# A nanobody against the chaperone NapD

A methionine at the end of a helix marks this binding site on NapD, a chaperone from Burkholderiaceae. The starting nanobody (VHH) gathers side chains around it from all its CDR loops and from its framework. Every structure and every effect on binding described here is computed, not measured.

Target sequence: MSARLKNAFLEMALIPESHIAGIVVHASKLDLEKIKQAISMFPGSEIHAISPEGKMVVTLEADRSGVLADQIDAIHAMQGVYSASLVYQHHEHVAALDEEIRNEPDASKLY

Starting nanobody: EVQLVESGGGLVQPGGSLRLSCAASGFTGSIINMGWFRQAPGQEREFVALIYWGDGITDYSDSAKGRFTISRDNAKNTVYLQMNSLKPEDTGVYFCAAVLHLRSGSVTYVDLYWGQGTQVTVSS

Backbone model:
């Protein structure tokens, strides 16, 4: 694999991002199954654990942090949800790796 | 009363196509997202596709990717599922689902609603 770095990448465009949030959802035991199903309707959602006390560990993934905030607000507004608390948030820039690869003089011919 | 009415199911040969529709009505509020689930005899209901109502972000199950397309008509509160290259394993009852942001008096809340289902049969 010939990898040559090219420094002068000059296109200013929207850079794709991957945003992930971890939240703890505490919900009524009576509504728990309905809330699980509703959460599964959110793109990029995953339920990792559910406690006997009705606490759920959920991760949400989207290409914008504003989408994550809207999803957390919607989960908090579900009937039977007592709280939905953000416990971590992470993002990474995918386009930065592409710019390094695309800057090599010869590698651009392999696109 | 909130109602989700599916249509467009039927009998089709393998490789054929069907287009499902689901119209949401009977509420004061807005749609957060809508989607499709399916259930084959003896199996649990499984995710097929969904679309976020605001910005049109979509998600598909592995079995649906590349063959099915979900879309919406905001003015009609209607979601569509275009199903191409249908296979016998796609046979089942297809249920519409909607997450709604509802208003009741001075209170707003979010809840999940289901349609009654429409039968899709893919048979050679």
């Amino acid at each position: 694999m010939s990898a040559r770095l090219k420094n002068a990448f000059l296109e200013m465009a929207l850079i794709p991002e991957s945003h992930i949030a971890g939240i703890v959802v505490h919900a009524s035991k009576l509504d728990l199954e309905k809330i699980k199903q509703a959460i599964s309707m959110f793109p990029g959602s995953e339920i990792h654990a559910i406690s006997p006390e009705g606490k759920m560990v959920v991760t949400l993934e989207a290409d914008r942090s504003g989408v994550l905030a809207d999803q957390i607000d919607a989960i908090h507004a579900m009937q039977g949800v007592y709280s939905a608390s953000l416990v971590y948030q992470h993002h990474e820039h995918v386009a930065a790796l592409d710019e390094e690869i695309r800057n090599e003089p010869d590698a651009s011919k392999l696109y | 009363e909130v109602q989700l009415v599916e249509s467009g199911g039927g009998l089709v040969q393998p490789g054929g196509s069907l287009r499902l529709s689901c119209a949401a009505s009977g509420f004061t509020g807005s749609i957060i997202n809508m989607g499709w689930f399916r259930q084959a005899p003896g199996q649990e209901r499984e995710f097929v596709a969904l679309i976020y109502w605001g910005d049109g972000i979509t998600d598909y199950s592995d079995s649906a990717k590349g063959r099915f397309t979900i879309s919406r008509d905001n003015a009609k509160n209607t979601v569509y599922l275009q199903m191409n290259s249908l296979k016998p394993e796609d046979t089942g009852v297809y249920f519409c689902a909607a997450v709604l942001h509802l208003r009741s008096g001075s209170v707003t809340y979010v809840d999940l609603y289901w349609g009654q289902g429409t039968q899709v049969t893919v048979s050679s």

Numbering runs sequentially along each chain, without an antibody scheme. Besides surrounding that methionine, target Met41, the binder covers target Pro43 with CDR2 and lays CDR3 against target Ala74, Ala77, Met78 and Gln79. Each mutant is made from the best design so far, called the parent, and compared with it.

## 1. Position 110

Methionine in place of binder Val110 reduces predicted binding. This CDR3 valine rests against target Ala74, Ala77 and Met78, while its backbone hydrogen-bonds to those of Ala77 and Gln79. The mutant has no reliable pose, perhaps because the longer side chain pushes the backbones apart. Valine stays.

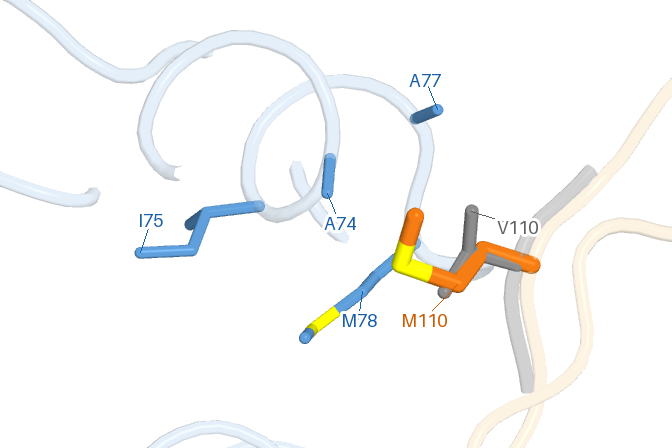
Methionine (orange) in place of binder Val110 (gray), overlaid on the parent's pose, with target Ala74, Ile75, Ala77 and Met78 in blue. Here and below, any dashes link polar atoms that lie close in one sampled model; the text follows the consensus of the predictions, so the two can differ.

## 2. Positions 50 and 111

With isoleucine in place of both binder Leu50 and Asp111, the modelled interaction gets weaker. In the parent, Leu50 touches target Met41 and Pro43, and Asp111 forms a salt bridge with target Lys34. The mutant cannot be placed confidently. Altered packing, lost charge or both could be responsible, and neither edit is kept.

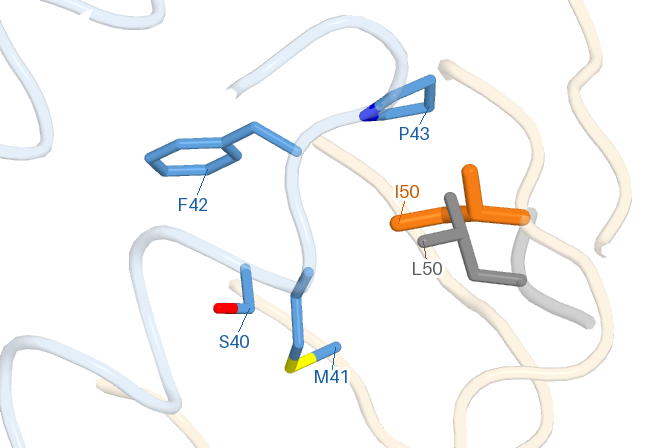
Isoleucine in place of binder Leu50, beside target Met41, Phe42 and Pro43.

## 3. Position 52

Tryptophan in place of binder Tyr52 lowers predicted affinity. The CDR2 tyrosine lies against target Pro43 and Gln71. The mutant's pose is uncertain, which suggests that the broader ring fits this space poorly, and tyrosine remains.

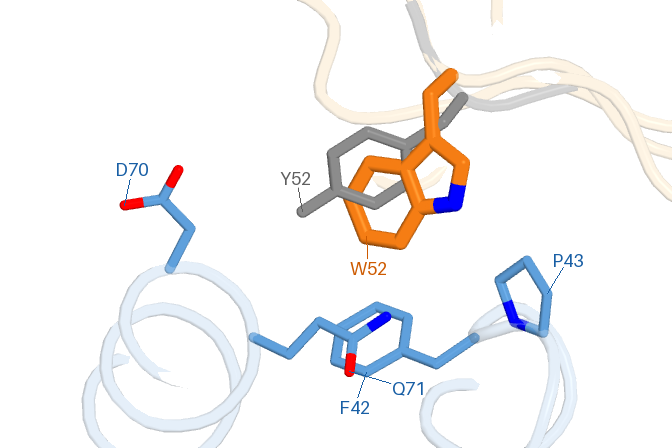
Tryptophan in place of binder Tyr52, near target Phe42, Pro43, Asp70 and Gln71.

## 4. Position 109

Histidine in place of binder Tyr109 leaves predicted binding about the same. Either ring leans on target Gln79, so this contact seems not to need tyrosine's hydroxyl or full size. The parent is retained.

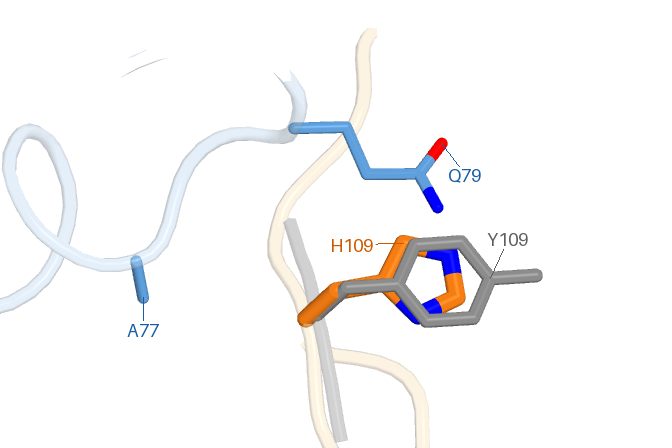
Histidine in place of binder Tyr109, with target Ala77 and Gln79.

## 5. Positions 107 and 108

Serine in place of binder Val107, with proline in place of Thr108, gives a mutant roughly level with the parent by the score. Neither position touches the target steadily, before or after. Binder Trp114 gains a contact with target Gln37 to no evident benefit, and the edits are dropped.

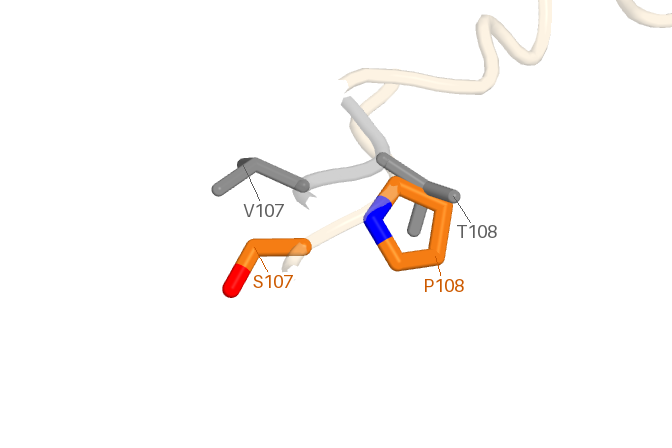
Serine in place of binder Val107 and proline in place of Thr108, with no target residue near enough to draw.

## 6. Positions 54 and 107

With lysine in place of binder Gly54 and arginine in place of Val107, predicted affinity rises. Neither old residue has a lasting target contact, whereas Lys54 forms a salt bridge with target Asp70 and Arg107 hydrogen-bonds to target Gln79. Binder Asp111 also comes against Gln79. The long, positive side chains appear to reach polar partners previously out of range, though their contributions cannot be separated. This mutant becomes the parent.

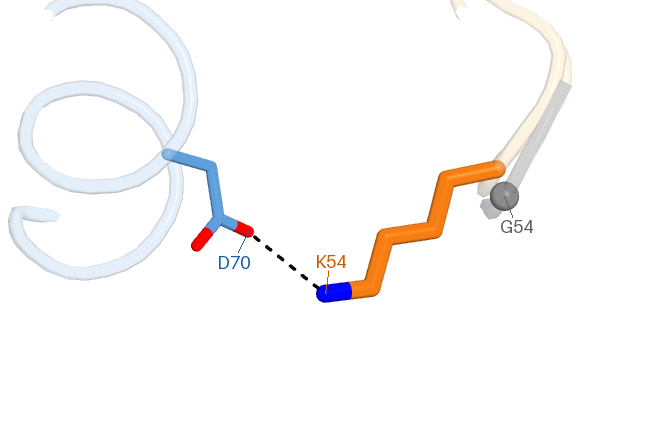
Lysine in place of binder Gly54, with target Asp70.

## 7. Position 110

Tyrosine in place of binder Val110 makes the modelled interaction much weaker. Valine's packing and backbone pairing around target Ala77 give way to an uncertain pose. The ring probably needs more room than such closely paired backbones allow, and the edit is discarded.

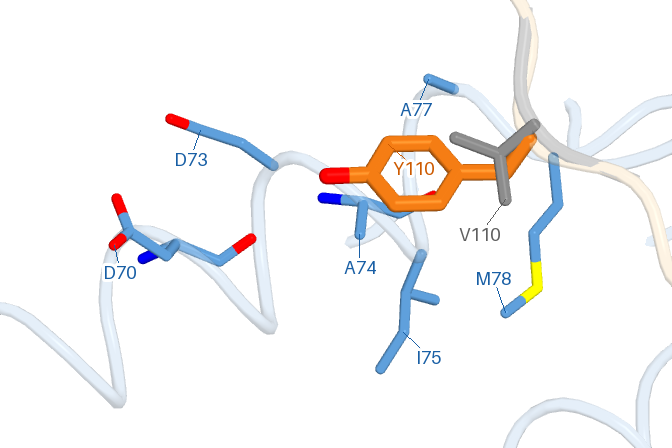
Tyrosine in place of binder Val110, overlaid on the parent's pose near target Ala74, Ala77 and Met78.

## 8. Position 97

Isoleucine in place of binder Ala97 sharply reduces predicted binding. Alanine's methyl group already meets target Met41, so a larger, branched side chain likely takes space that the methionine needs. No dependable pose emerges, and alanine stays.

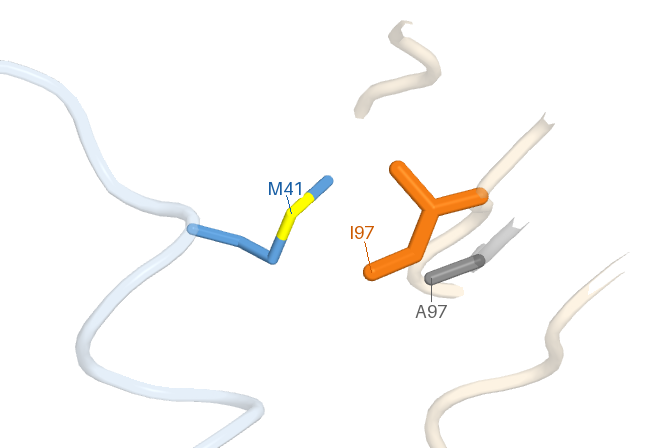
Isoleucine in place of binder Ala97, beside target Met41.

## 9. Position 101

Arginine in place of binder His101 improves predicted binding. The histidine makes no steady target contact, but arginine forms a salt bridge with target Asp73, on the same helix as Asp70. Its greater reach and more dependable positive charge plausibly suit this acidic patch. The edit is carried forward.

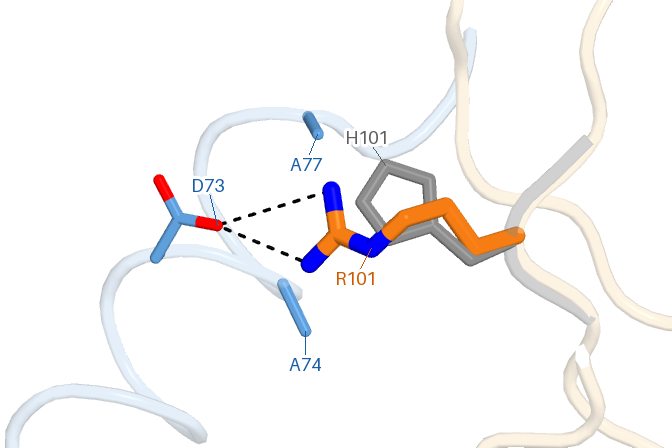
Arginine in place of binder His101, with target Asp73, Ala74 and Ala77.

## 10. Position 33

With tryptophan in place of binder Asn33, predicted affinity falls steeply. The CDR1 asparagine touches target Met41 and hydrogen-bonds to its backbone. The mutant has no settled pose; the bulky ring probably loses that bond and crowds the methionine. The parent stands.

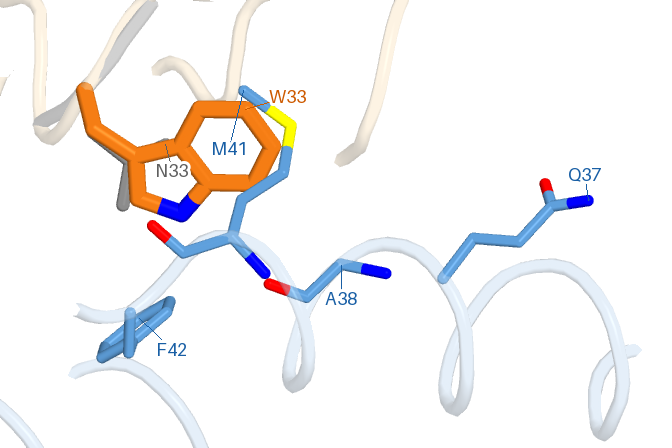
Tryptophan in place of binder Asn33, overlaid on the parent's pose near target Ala38, Met41 and Phe42.

## 11. Position 110

Aspartate in place of binder Val110 is far inferior by the score and is not kept. No pose can be trusted. Aspartate is close to valine in size, so the likely cost is burying a charge against nonpolar target Ala74, Ala77 and Met78, where valine sits.

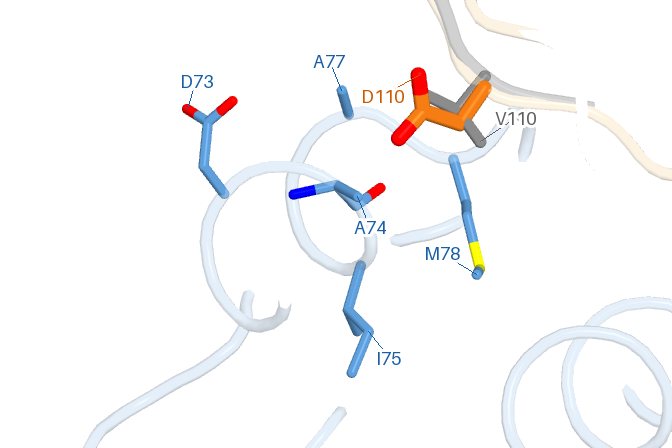
Aspartate in place of binder Val110, overlaid on the parent's pose near target Ala74, Ala77 and Met78.

## 12. Positions 110 and 111

Phenylalanine in place of binder Val110, together with tyrosine in place of Asp111, greatly weakens the modelled interaction. The edits remove the compact valine and the charge that pairs with target Lys34, leaving the pose unresolved. Crowding at 110 would agree with mutant 7, but either edit may contribute. Both are dropped.

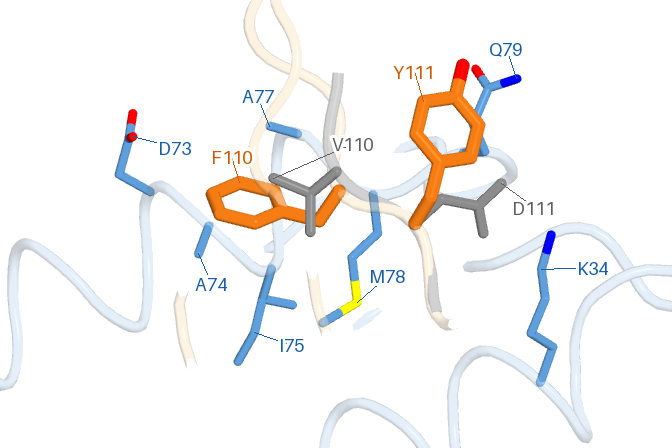
Phenylalanine in place of binder Val110 and tyrosine in place of Asp111, overlaid on the parent's pose near target Lys34, Ala77, Met78 and Gln79.

## 13. Position 33

With serine in place of binder Asn33, the modelled interaction gets much stronger. Like asparagine, serine touches target Met41 and hydrogen-bonds to its backbone. Elsewhere, binder Tyr52 gains contact with target Phe42, while binder Asp55 loses a salt bridge to target Arg64. The shorter side chain may permit a closer fit, although the contacts alone do not explain so large a gain. This mutant is the new parent.

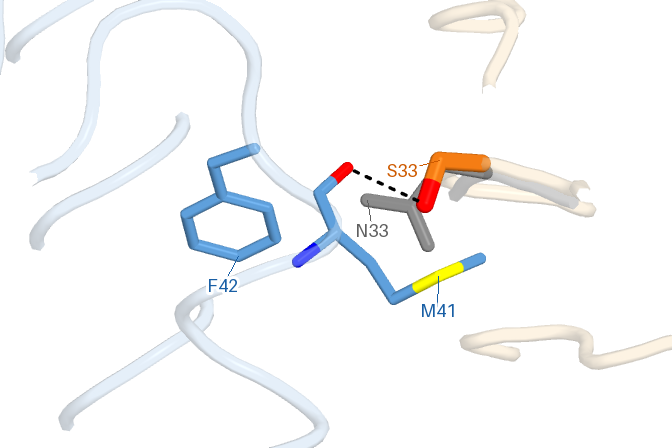
Serine in place of binder Asn33, beside target Met41 and Phe42.

## 14. Position 101

Alanine in place of binder Arg101 leaves predicted affinity essentially unchanged. The salt bridge to target Asp73 disappears, as does the contact between binder Tyr52 and target Phe42. Despite the gain in mutant 9, the bridge seems dispensable in this parent, for reasons the contacts do not reveal. Arginine is retained.

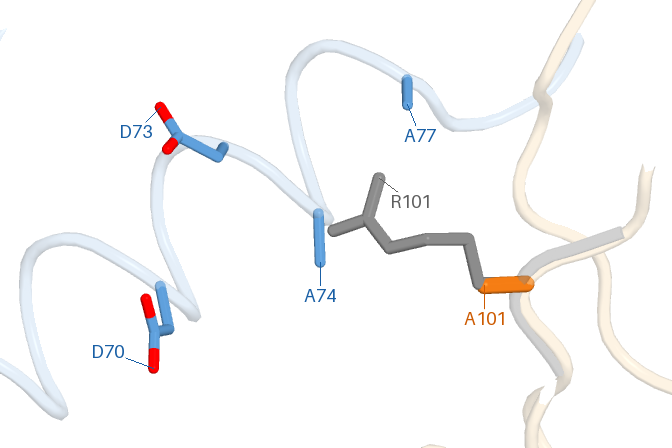
Alanine in place of binder Arg101, near target Asp70, Asp73, Ala74 and Ala77.

## 15. Position 32

Valine in place of binder Ile32 makes little difference to predicted binding. Both branched, nonpolar side chains reach target Phe42, so isoleucine's extra carbon appears unimportant. The parent stays as it is.

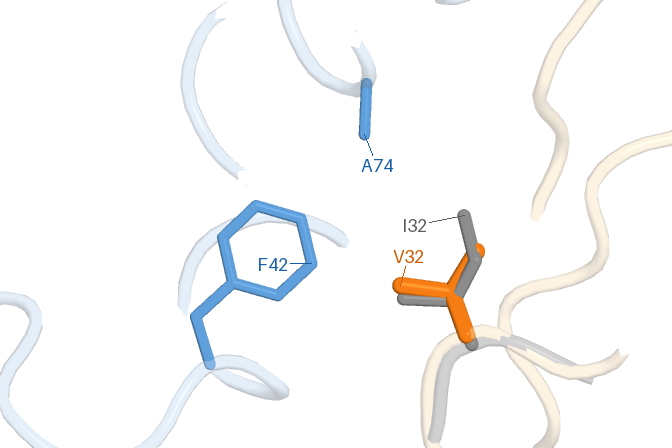
Valine in place of binder Ile32, with target Phe42 and Ala74.

## 16. Position 35

With alanine in place of binder Gly35, the modelled interaction is about as strong as before. Glycine only grazes target Met41, whereas alanine sits against it. There seems to be room for a methyl group but little reward, and the edit is not adopted.

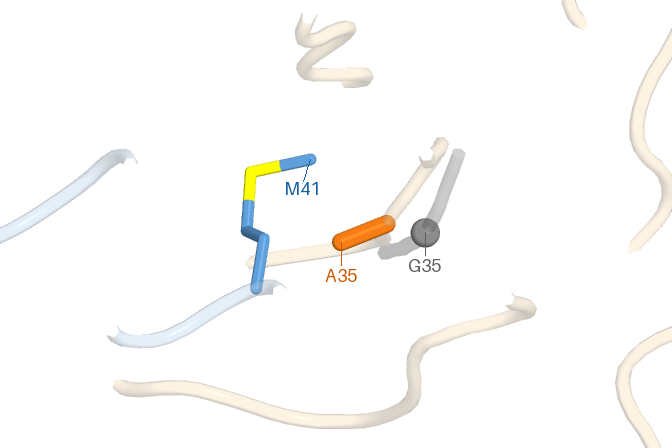
Alanine in place of binder Gly35, beside target Met41.

## 17. Position 99

Tryptophan in place of binder Val99 greatly reduces predicted binding. Valine nestles against target Ala38 and Met41, where a double ring probably cannot fit. The mutant finds no convincing pose, so valine stays.

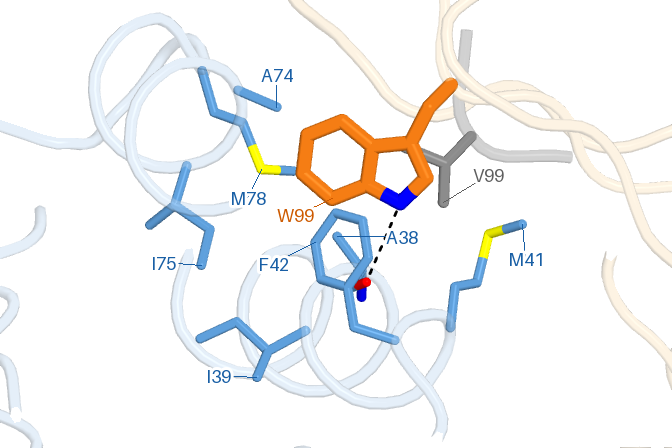
Tryptophan in place of binder Val99, near target Ala38, Met41, Phe42 and Met78.

## The resulting design

Mutant 13 is the best overall, far superior to the start by the score. It carries serine in place of Asn33, lysine in place of Gly54, and arginine in place of both His101 and Val107.

Final nanobody: EVQLVESGGGLVQPGGSLRLSCAASGFTGSIISMGWFRQAPGQEREFVALIYWKDGITDYSDSAKGRFTISRDNAKNTVYLQMNSLKPEDTGVYFCAAVLRLRSGSRTYVDLYWGQGTQVTVSS

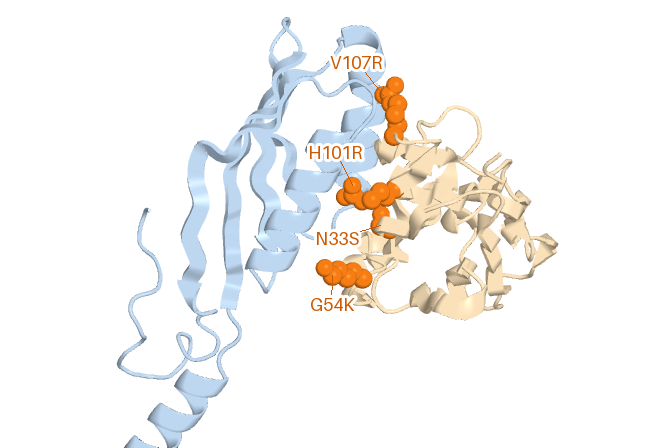
The whole final complex, with the target pale blue, the binder pale orange and side chains that differ from the start as orange spheres.

## What NapD wants from a binder

The predictions favor a close-fitting, mostly nonpolar pocket for target Met41, lined by binder Phe37, Leu50, Ala97 and Val99. At binder position 33 they prefer a small polar residue that hydrogen-bonds to the methionine's backbone, with serine the best tried. They also favor compact, nonpolar Val110, whose backbone pairs with target Ala77 and Gln79, and tyrosine over tryptophan at 52, against target Pro43.

Around this core, the favored design matches charges: binder Lys54 with target Asp70, binder Arg101 with target Asp73, and binder Asp111 with target Lys34. Their individual value is less certain, since edits at 54 and 111 never come alone and Arg101 is replaceable in the final design. Conservative edits at binder positions 32, 35 and 109 are tolerated without predicted gain.

For predicted affinity, the main things to avoid are added bulk at binder positions 33, 97, 99 and 110, and a negative charge at 110.